The target was a DUF2171 domain-containing protein from Deinococcus, possibly just one domain of it. The site spanned several strands and their neighbouring loops, and the binder was a nanobody, numbered here sequentially rather than by an antibody scheme.

Target sequence: MTYSDNDPHPDVQPGMEVVCSDSYVHGHVISTSGPYLQTTDPDGRAHHLPLSAVSHVDSQVHLNMTHQELINAL

Starting nanobody: QVQLVESGGGLVQAGGSLRLSCAASGSISNVVLMGWYRQAPGKERELVAAIVIRNGRTYYADSVKGRFTISRDNAKNTVYLQMNSLKPEDTAVYYCAAASRGRSGAYWGQGTQVTVSS

Predicted starting complex, target first:
């Protein structure tokens, strides 16, 4: 029996691009910490996004909101 | 294509210090973030420290705050990790990482072993 992973997005890795649902590039992953994804944009501003904001992960981390929705939620 | 070469690891007694270096070369103009991550046996790779290239803003894991300092020399495309007050639990392979604009994943160095004896 393989243990279930309690981390909903265990495939999130440092350095991955983070993109909004409208394909806007938000920034890059710094780390994950508890229920949060820590990101930075190219201007050096940090954001703490809930992991529930992640829609899915492939070669990038995809958020479940558009860039405008993300701005409004911050 | 970014190449990362770490140096400075080794064996040190608890309470001691080490300084790690990571030299970046290749297509470095798009690198936006560099940092240090570590992996101890049986554990997941975790953030140690990161620095944003454009403005020098730094981020640290809680376990190293006040003991470790990340810095960079833009002219040499090199980041450093000054590790003070080392503890046995800091024992790990330390990896340098770089994130580049337009690339989905980080570039990683081969790692350097840090061993802190009690």
């Amino acid at each position: 029996m393989t243990y279930s992973d309690n981390d909903p997005h265990p495939d999130v890795q440092p350095g991955m691009e983070v993109v909004c649902s409208d394909s806007y590039v938000h920034g890059h992953v710094i780390s994950t910490s508890g229920p949060y994804l820590q990101t930075t944009d190219p201007d050096g501003r940090a954001h703490h996004l809930p992991l529930s904001a992640v829609s899915h992960v492939d070669s990038q981390v995809h958020l479940n909101m558009t860039h405008q929705e993300l701005i409004n939620a911050l | 294509q970014v190449q990362l070469v770490e140096s400075g690891g080794g064996l040190v007694q608890a309470g001691g210090s080490l300084r790690l270096s990571c030299a970046a070369s290749g297509s470095i103009s798009n690198v936006v973030l560099m940092g240090w991550y570590r992996q101890a046996p049986g554990k997941e790779r975790e953030l140690v420290a990161a620095i944003v290239i454009r403005n020098g803003r730094t981020y640290y894991a809680d376990s190293v705050k006040g003991r470790f300092t990340i810095s960079r020399d833009n002219a040499k495309n090199t980041v450093y990790l000054q590790m003070n007050s080392l503890k046995p639990e800091d024992t790990a392979v330390y990896y340098c990482a770089a994130a580049s604009r337009g690339r989905s994943g980080a570039y990683w160095g081969q790692g350097t072993q840090v061993t802190v004896s009690s």

All structures and changes in binding were computed, not measured. Each step made swaps in the incumbent, the best nanobody so far, and was compared with it.

The first step combined Val52 to Met, Gly102 to Tyr and Ala106 to Val, and predicted binding was far weaker. In CDR2, Val52 had rested against target Thr40 and Gly44. In CDR3, Gly102 had made a backbone hydrogen bond to target Glu17, and Ala106 had grazed target Pro14 and Gly15. The variant could not be placed reliably. Every swap added bulk, so crowding was plausible, but none could be singled out.

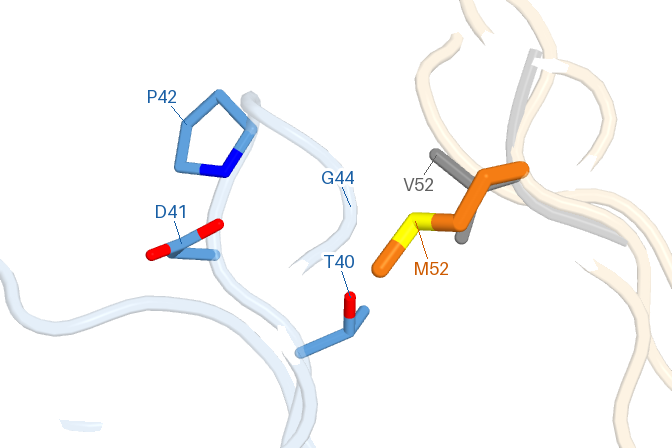
Val52 to Met, overlaid on the earlier pose near target Thr40 and Gly44, with the old side chain gray, the new one orange and target residues blue. Dashes in these pictures mark polar contacts in a single prediction; only those that persist from model to model count as bonds in the text.

Arg54 to Lys, in CDR2, left predicted engagement about unchanged, and the incumbent stayed. Arginine had leaned on target Asp43 and formed a salt bridge with it. Lysine kept the bridge, suggesting that charge mattered more than shape.

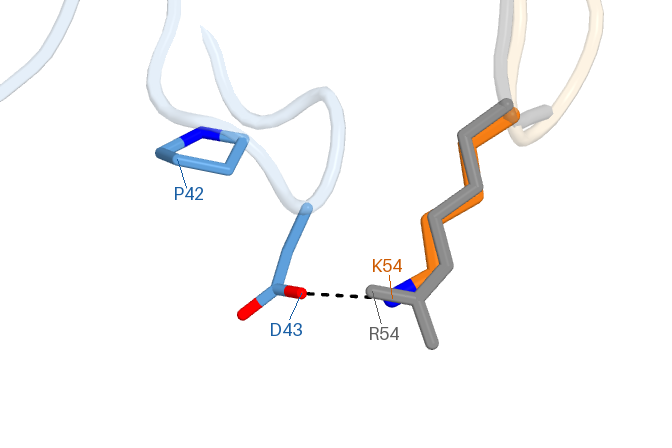
Arg54 to Lys beside target Pro42 and Asp43.

Under Val52 to Arg, the modelled interaction was strongly disfavoured. Valine's fit against target Thr40 and Gly44 gave way to an uncertain pose. A spot suited to a small, branched side chain probably could not house a long, charged one.

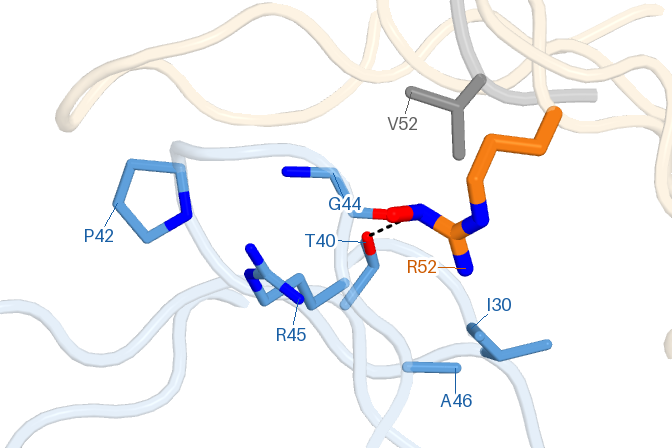
Val52 to Arg near target Thr40, Gly44 and Arg45.

With Arg57 to Tyr in CDR2 and Arg101 to Ile in CDR3, predicted binding was reduced. The arginines had only brushed target Gly44 and His28, respectively, and no dependable pose emerged. Such light contacts did not explain the loss.

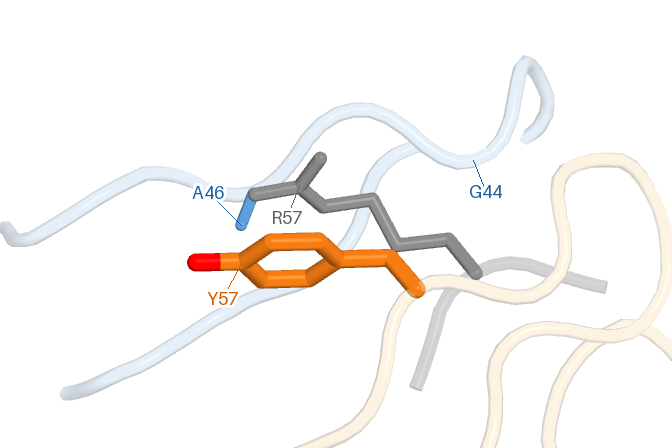
Arg57 to Tyr near target Gly44 and Ala46.

Arg54 to Asp sank predicted affinity below the incumbent's. The salt bridge partner of target Asp43 became a like charge, and the model found no convincing placement. Since lysine had been tolerated, the charge reversal was the likely cause.

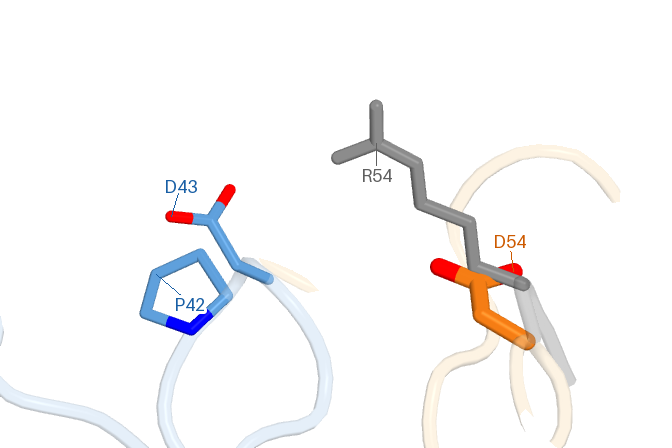
Arg54 to Asp beside target Pro42 and Asp43.

Next came Arg54 to Phe, Ala99 to His and Arg103 to His, and computed binding was weaker. Phenylalanine could not replace the salt bridge to target Asp43. In CDR3, Ala99 had sat against target Gly15 and His28, while Arg103 had skimmed those residues and target Glu17. With the pose unresolved, the lost charge was only one suspect.

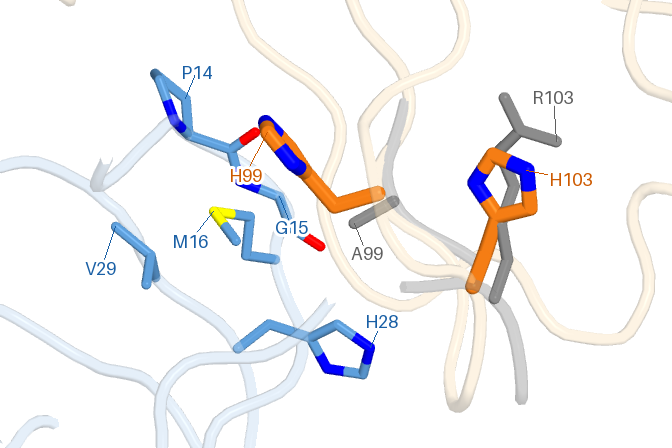
Ala99 to His and Arg103 to His, overlaid on the earlier pose near target Gly15 and His28.

The predicted outcome of Leu33 to Ile, Asn55 to Phe and Gly105 to Asp was a loss. Leu33 in CDR1 had touched target Thr40, Asn55 in CDR2 had hydrogen-bonded to the backbone of target Asp43, and Gly105 in CDR3 had lain loosely by target Gly15 and Met16. No trustworthy pose resulted. Phenylalanine could not supply asparagine's bond, though any of the swaps might have hurt.

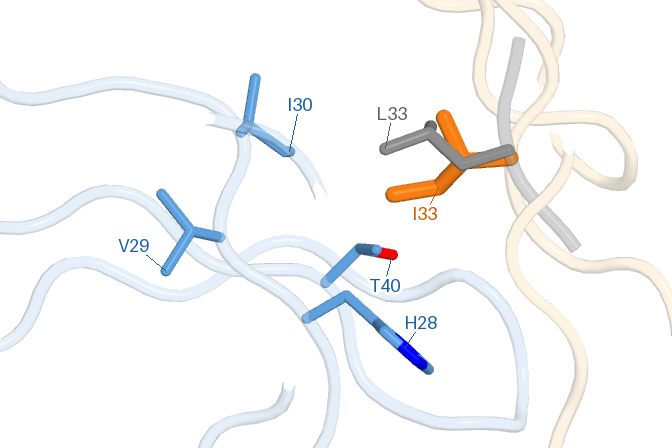
Leu33 to Ile near target Ile30 and Thr40.

Under Ala99 to Ile, the modelled interaction was strongly favoured, and this variant became the incumbent. Isoleucine met the same target residues, Gly15 and His28, but presumably filled the space better, since glycine leaves room for a neighbour's side chain. Nanobody Leu33 gained contact with target Ile30, framework Arg45 bonded to target Gln13, and the Arg103 backbone bonded to target His28. The gain came even though nanobody Gly102 and Ser104 lost backbone bonds to target Glu17.

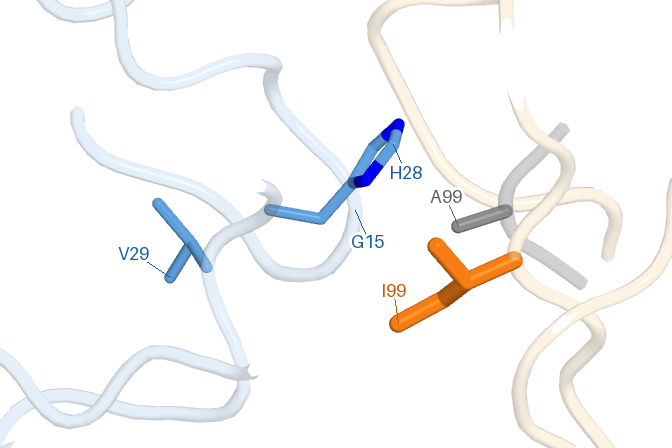
Ala99 to Ile beside target Gly15, His28 and Val29.

With Val32 to Tyr and Arg54 to Lys, predicted binding was enhanced, and both were carried forward. Val32 in CDR1 had no stable contact in the incumbent. Tyrosine lay against target His28, Asp41 and Pro42, and hydrogen-bonded to target His28 and the backbone of target Thr40. Nanobody Tyr59 also gained a bond to that threonine, while Leu33 lost its contacts. Lys54 kept the salt bridge and had been neutral alone, so the tyrosine probably drove the gain.

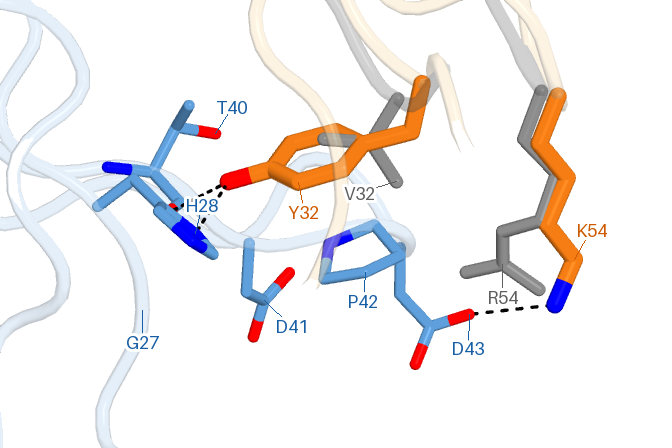
Val32 to Tyr and Arg54 to Lys near target His28, Thr40, Pro42 and Asp43.

Together, Arg57 to Thr, Ser100 to Ala and Arg103 to His raised predicted affinity, making a new incumbent. Thr57 gave up arginine's hydrogen bond to the backbone of target Gly44. Position 100 in CDR3 kept its backbone bond to target His28, and His103 traded contact with target Gln60 for its own backbone bond to that histidine. Nanobody Ser104 gained bonds to the backbones of target Glu17 and Ser59. CDR3 may have settled better, but no single swap could be credited.

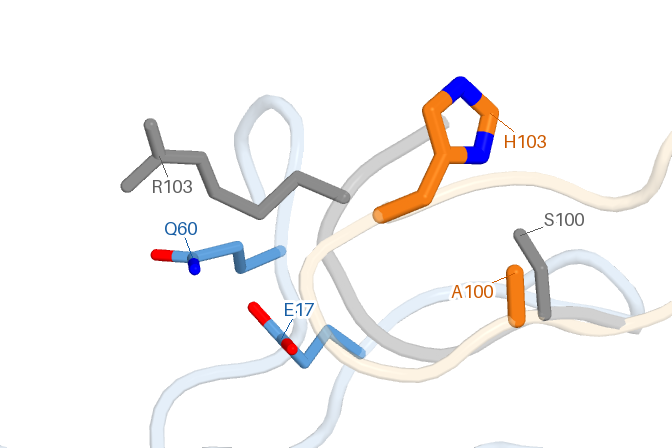
Arg103 to His and Ser100 to Ala, with target Glu17 and Gln60.

The reversal Ala100 to Ser gave computed binding on par with the incumbent's, and alanine stayed. Either residue bonded to target His28 through its backbone, so this side chain had probably contributed little to the previous gain.

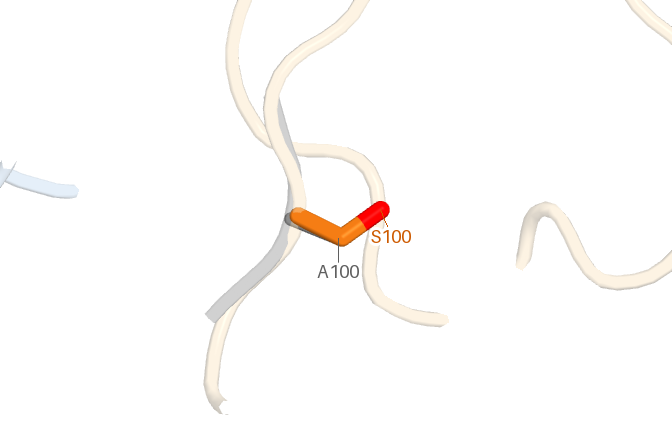
Ala100 to Ser, with no target residue close enough to be drawn.

For Ser104 to Ala, the predicted result was a loss of engagement. Serine had hydrogen-bonded to the backbones of target Glu17 and Ser59. Alanine, lacking the hydroxyl, managed a backbone bond to the former and simple contact with the latter, and nanobody Gly105 lost its backbone bond to target Gly15. The hydroxyl apparently helped anchor this stretch of CDR3.

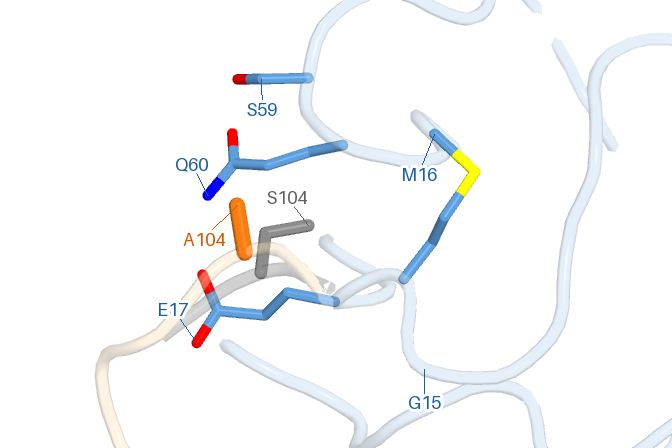
Ser104 to Ala near target Gly15, Glu17 and Ser59.

Under Leu33 to Ile, Gly102 to Ala and Gly105 to Phe, the modelled interaction was heavily disfavoured. Position 33 shifted from target Ile30 to Thr40, position 102 lost its faint touch on target Glu17, and Phe105 kept the backbone bond to target Gly15. Elsewhere, nanobody Asn55 and Tyr59 lost their bonds to target Asp43 and Thr40, respectively. The damage thus reached CDR2, though its source was unclear.

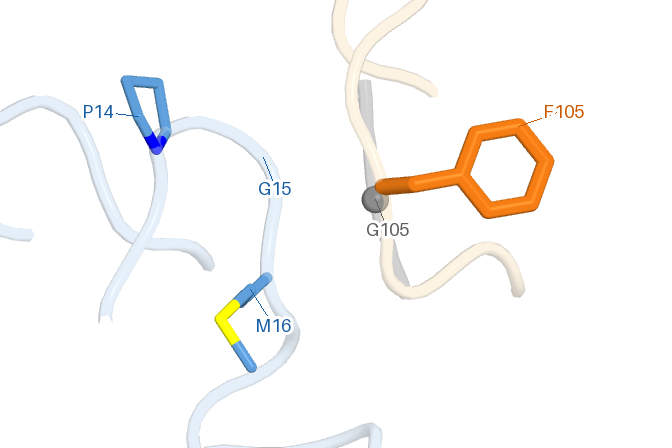
Gly105 to Phe beside target Pro14, Gly15 and Met16.

With Tyr32 to Ile, predicted binding was reduced. Isoleucine hardly reached target His28, Asp41 and Pro42 and made neither of tyrosine's hydrogen bonds, while nanobody Asn55 lost its bond to target Asp43. Like valine, it seemed to lack the reach and hydroxyl that suited this spot.

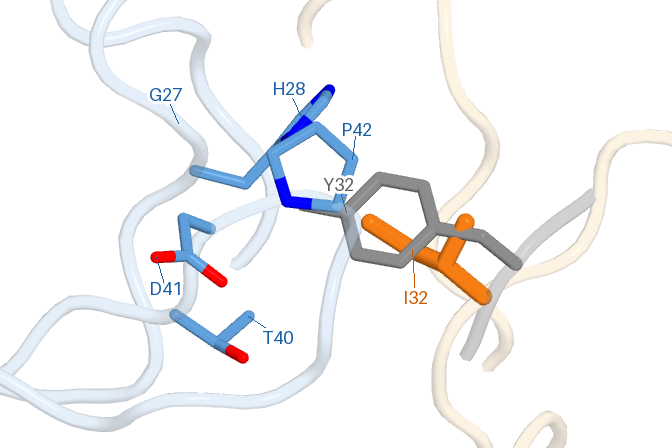
Tyr32 to Ile near target His28, Thr40, Asp41 and Pro42.

Gly102 to Lys left predicted affinity roughly level and was not kept. Both residues merely skirted target Glu17. A nearby opposite charge formed no salt bridge, perhaps because the lysine remained exposed to solvent.

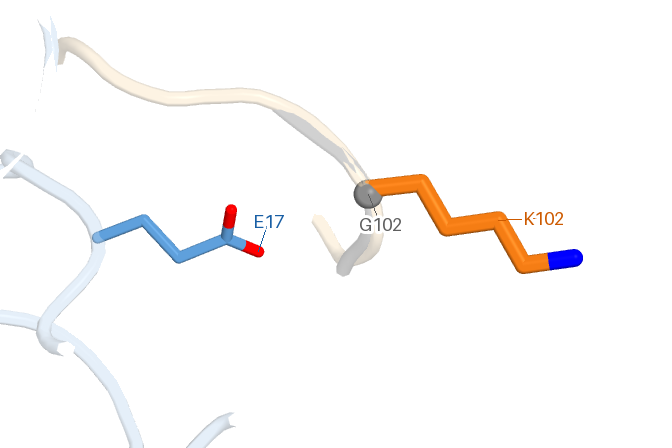
Gly102 to Lys near target Glu17.

With Asn30 to Gly, Thr57 to Glu and Ile99 to Tyr, computed binding was far weaker. Position 30 in CDR1 made no lasting contact either way, and Glu57 lost a slight touch on target Gly44. Tyr99 still met target Gly15 and His28, but nanobody Lys54 lost its salt bridge and Tyr32 its bond to target Thr40. An oversized ring at 99 or an acid near the target's aspartates could have been responsible.

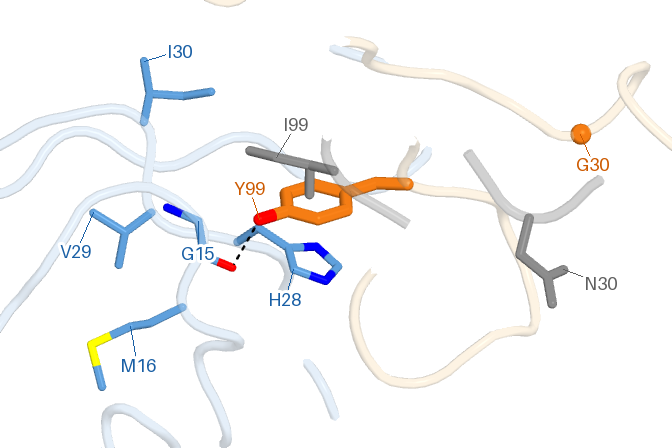
Ile99 to Tyr and Asn30 to Gly, with target Gly15, His28 and Ile30.

Tyr59 to Lys with Ser104 to Gly brought a large predicted loss. Tyr59 in CDR2 had covered target Ile30, Thr40 and Ala46, bonding to that threonine and the backbone of target Gly44, whereas lysine held nothing steadily. Gly104 dropped serine's bonds to target Glu17 and Ser59. The loss exceeded that from Ala104, hinting that the tyrosine mattered too, although it was never swapped alone.

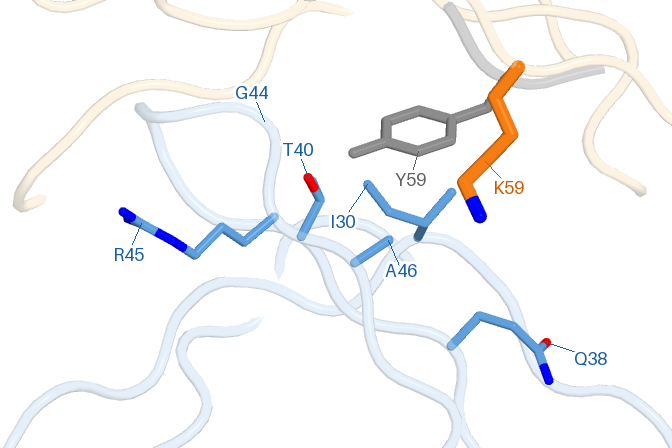
Tyr59 to Lys near target Ile30, Thr40, Gly44 and Ala46.

Under Ile99 to Asn, the modelled interaction was sharply disfavoured. Isoleucine's contact with target Gly15 and His28 gave way to an undetermined pose. Asparagine is similar in size but polar, which suggested that this spot needed hydrophobic surface as well as volume.

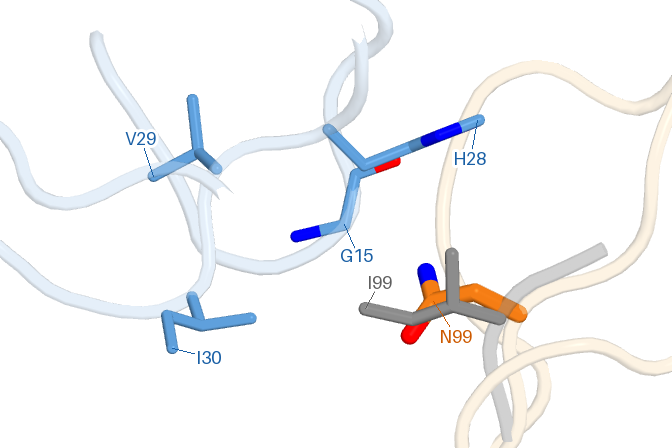
Ile99 to Asn, overlaid on the earlier pose near target Gly15 and His28.

The best design overall carried Val32 to Tyr, Arg54 to Lys, Arg57 to Thr, Ala99 to Ile, Ser100 to Ala and Arg103 to His. Its predicted binding was far stronger than the starting nanobody's, and its interface was modelled with confidence.

Final nanobody: QVQLVESGGGLVQAGGSLRLSCAASGSISNVYLMGWYRQAPGKERELVAAIVIKNGTTYYADSVKGRFTISRDNAKNTVYLQMNSLKPEDTAVYYCAAIARGHSGAYWGQGTQVTVSS

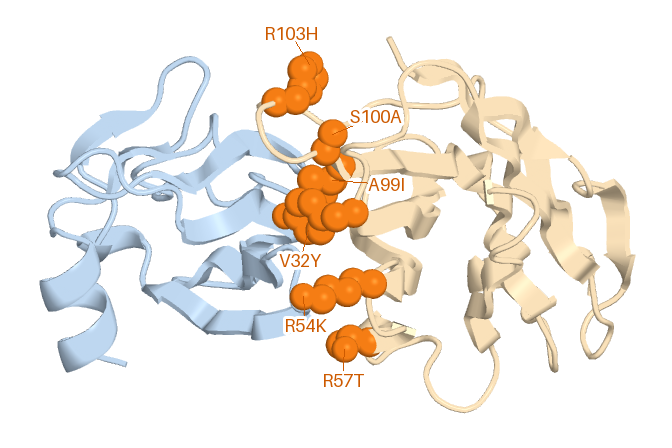
The final complex, with the target pale blue, the nanobody pale orange and side chains that differ from the start shown as orange spheres.

Against this target, the predictions favoured a medium-sized hydrophobic side chain, isoleucine, at nanobody position 99 over target Gly15 and His28, and tyrosine at 32 reaching from target His28 to Pro42. They favoured a positive charge at 54 facing target Asp43, and serine at 104 bonding to the backbones of target Glu17 and Ser59. With less direct evidence, they supported keeping Tyr59, Asn55 and a compact Val52. Framework Tyr37, Leu47 and Trp108 met target Pro14, Ile30 and Ser31 but went untested, while positions 100 and 102 each tolerated an alternative. The predictions argued against a polar residue at 99, an acid at 54, a long charged side chain at 52, and removing the ring at 32 or the hydroxyl at 104.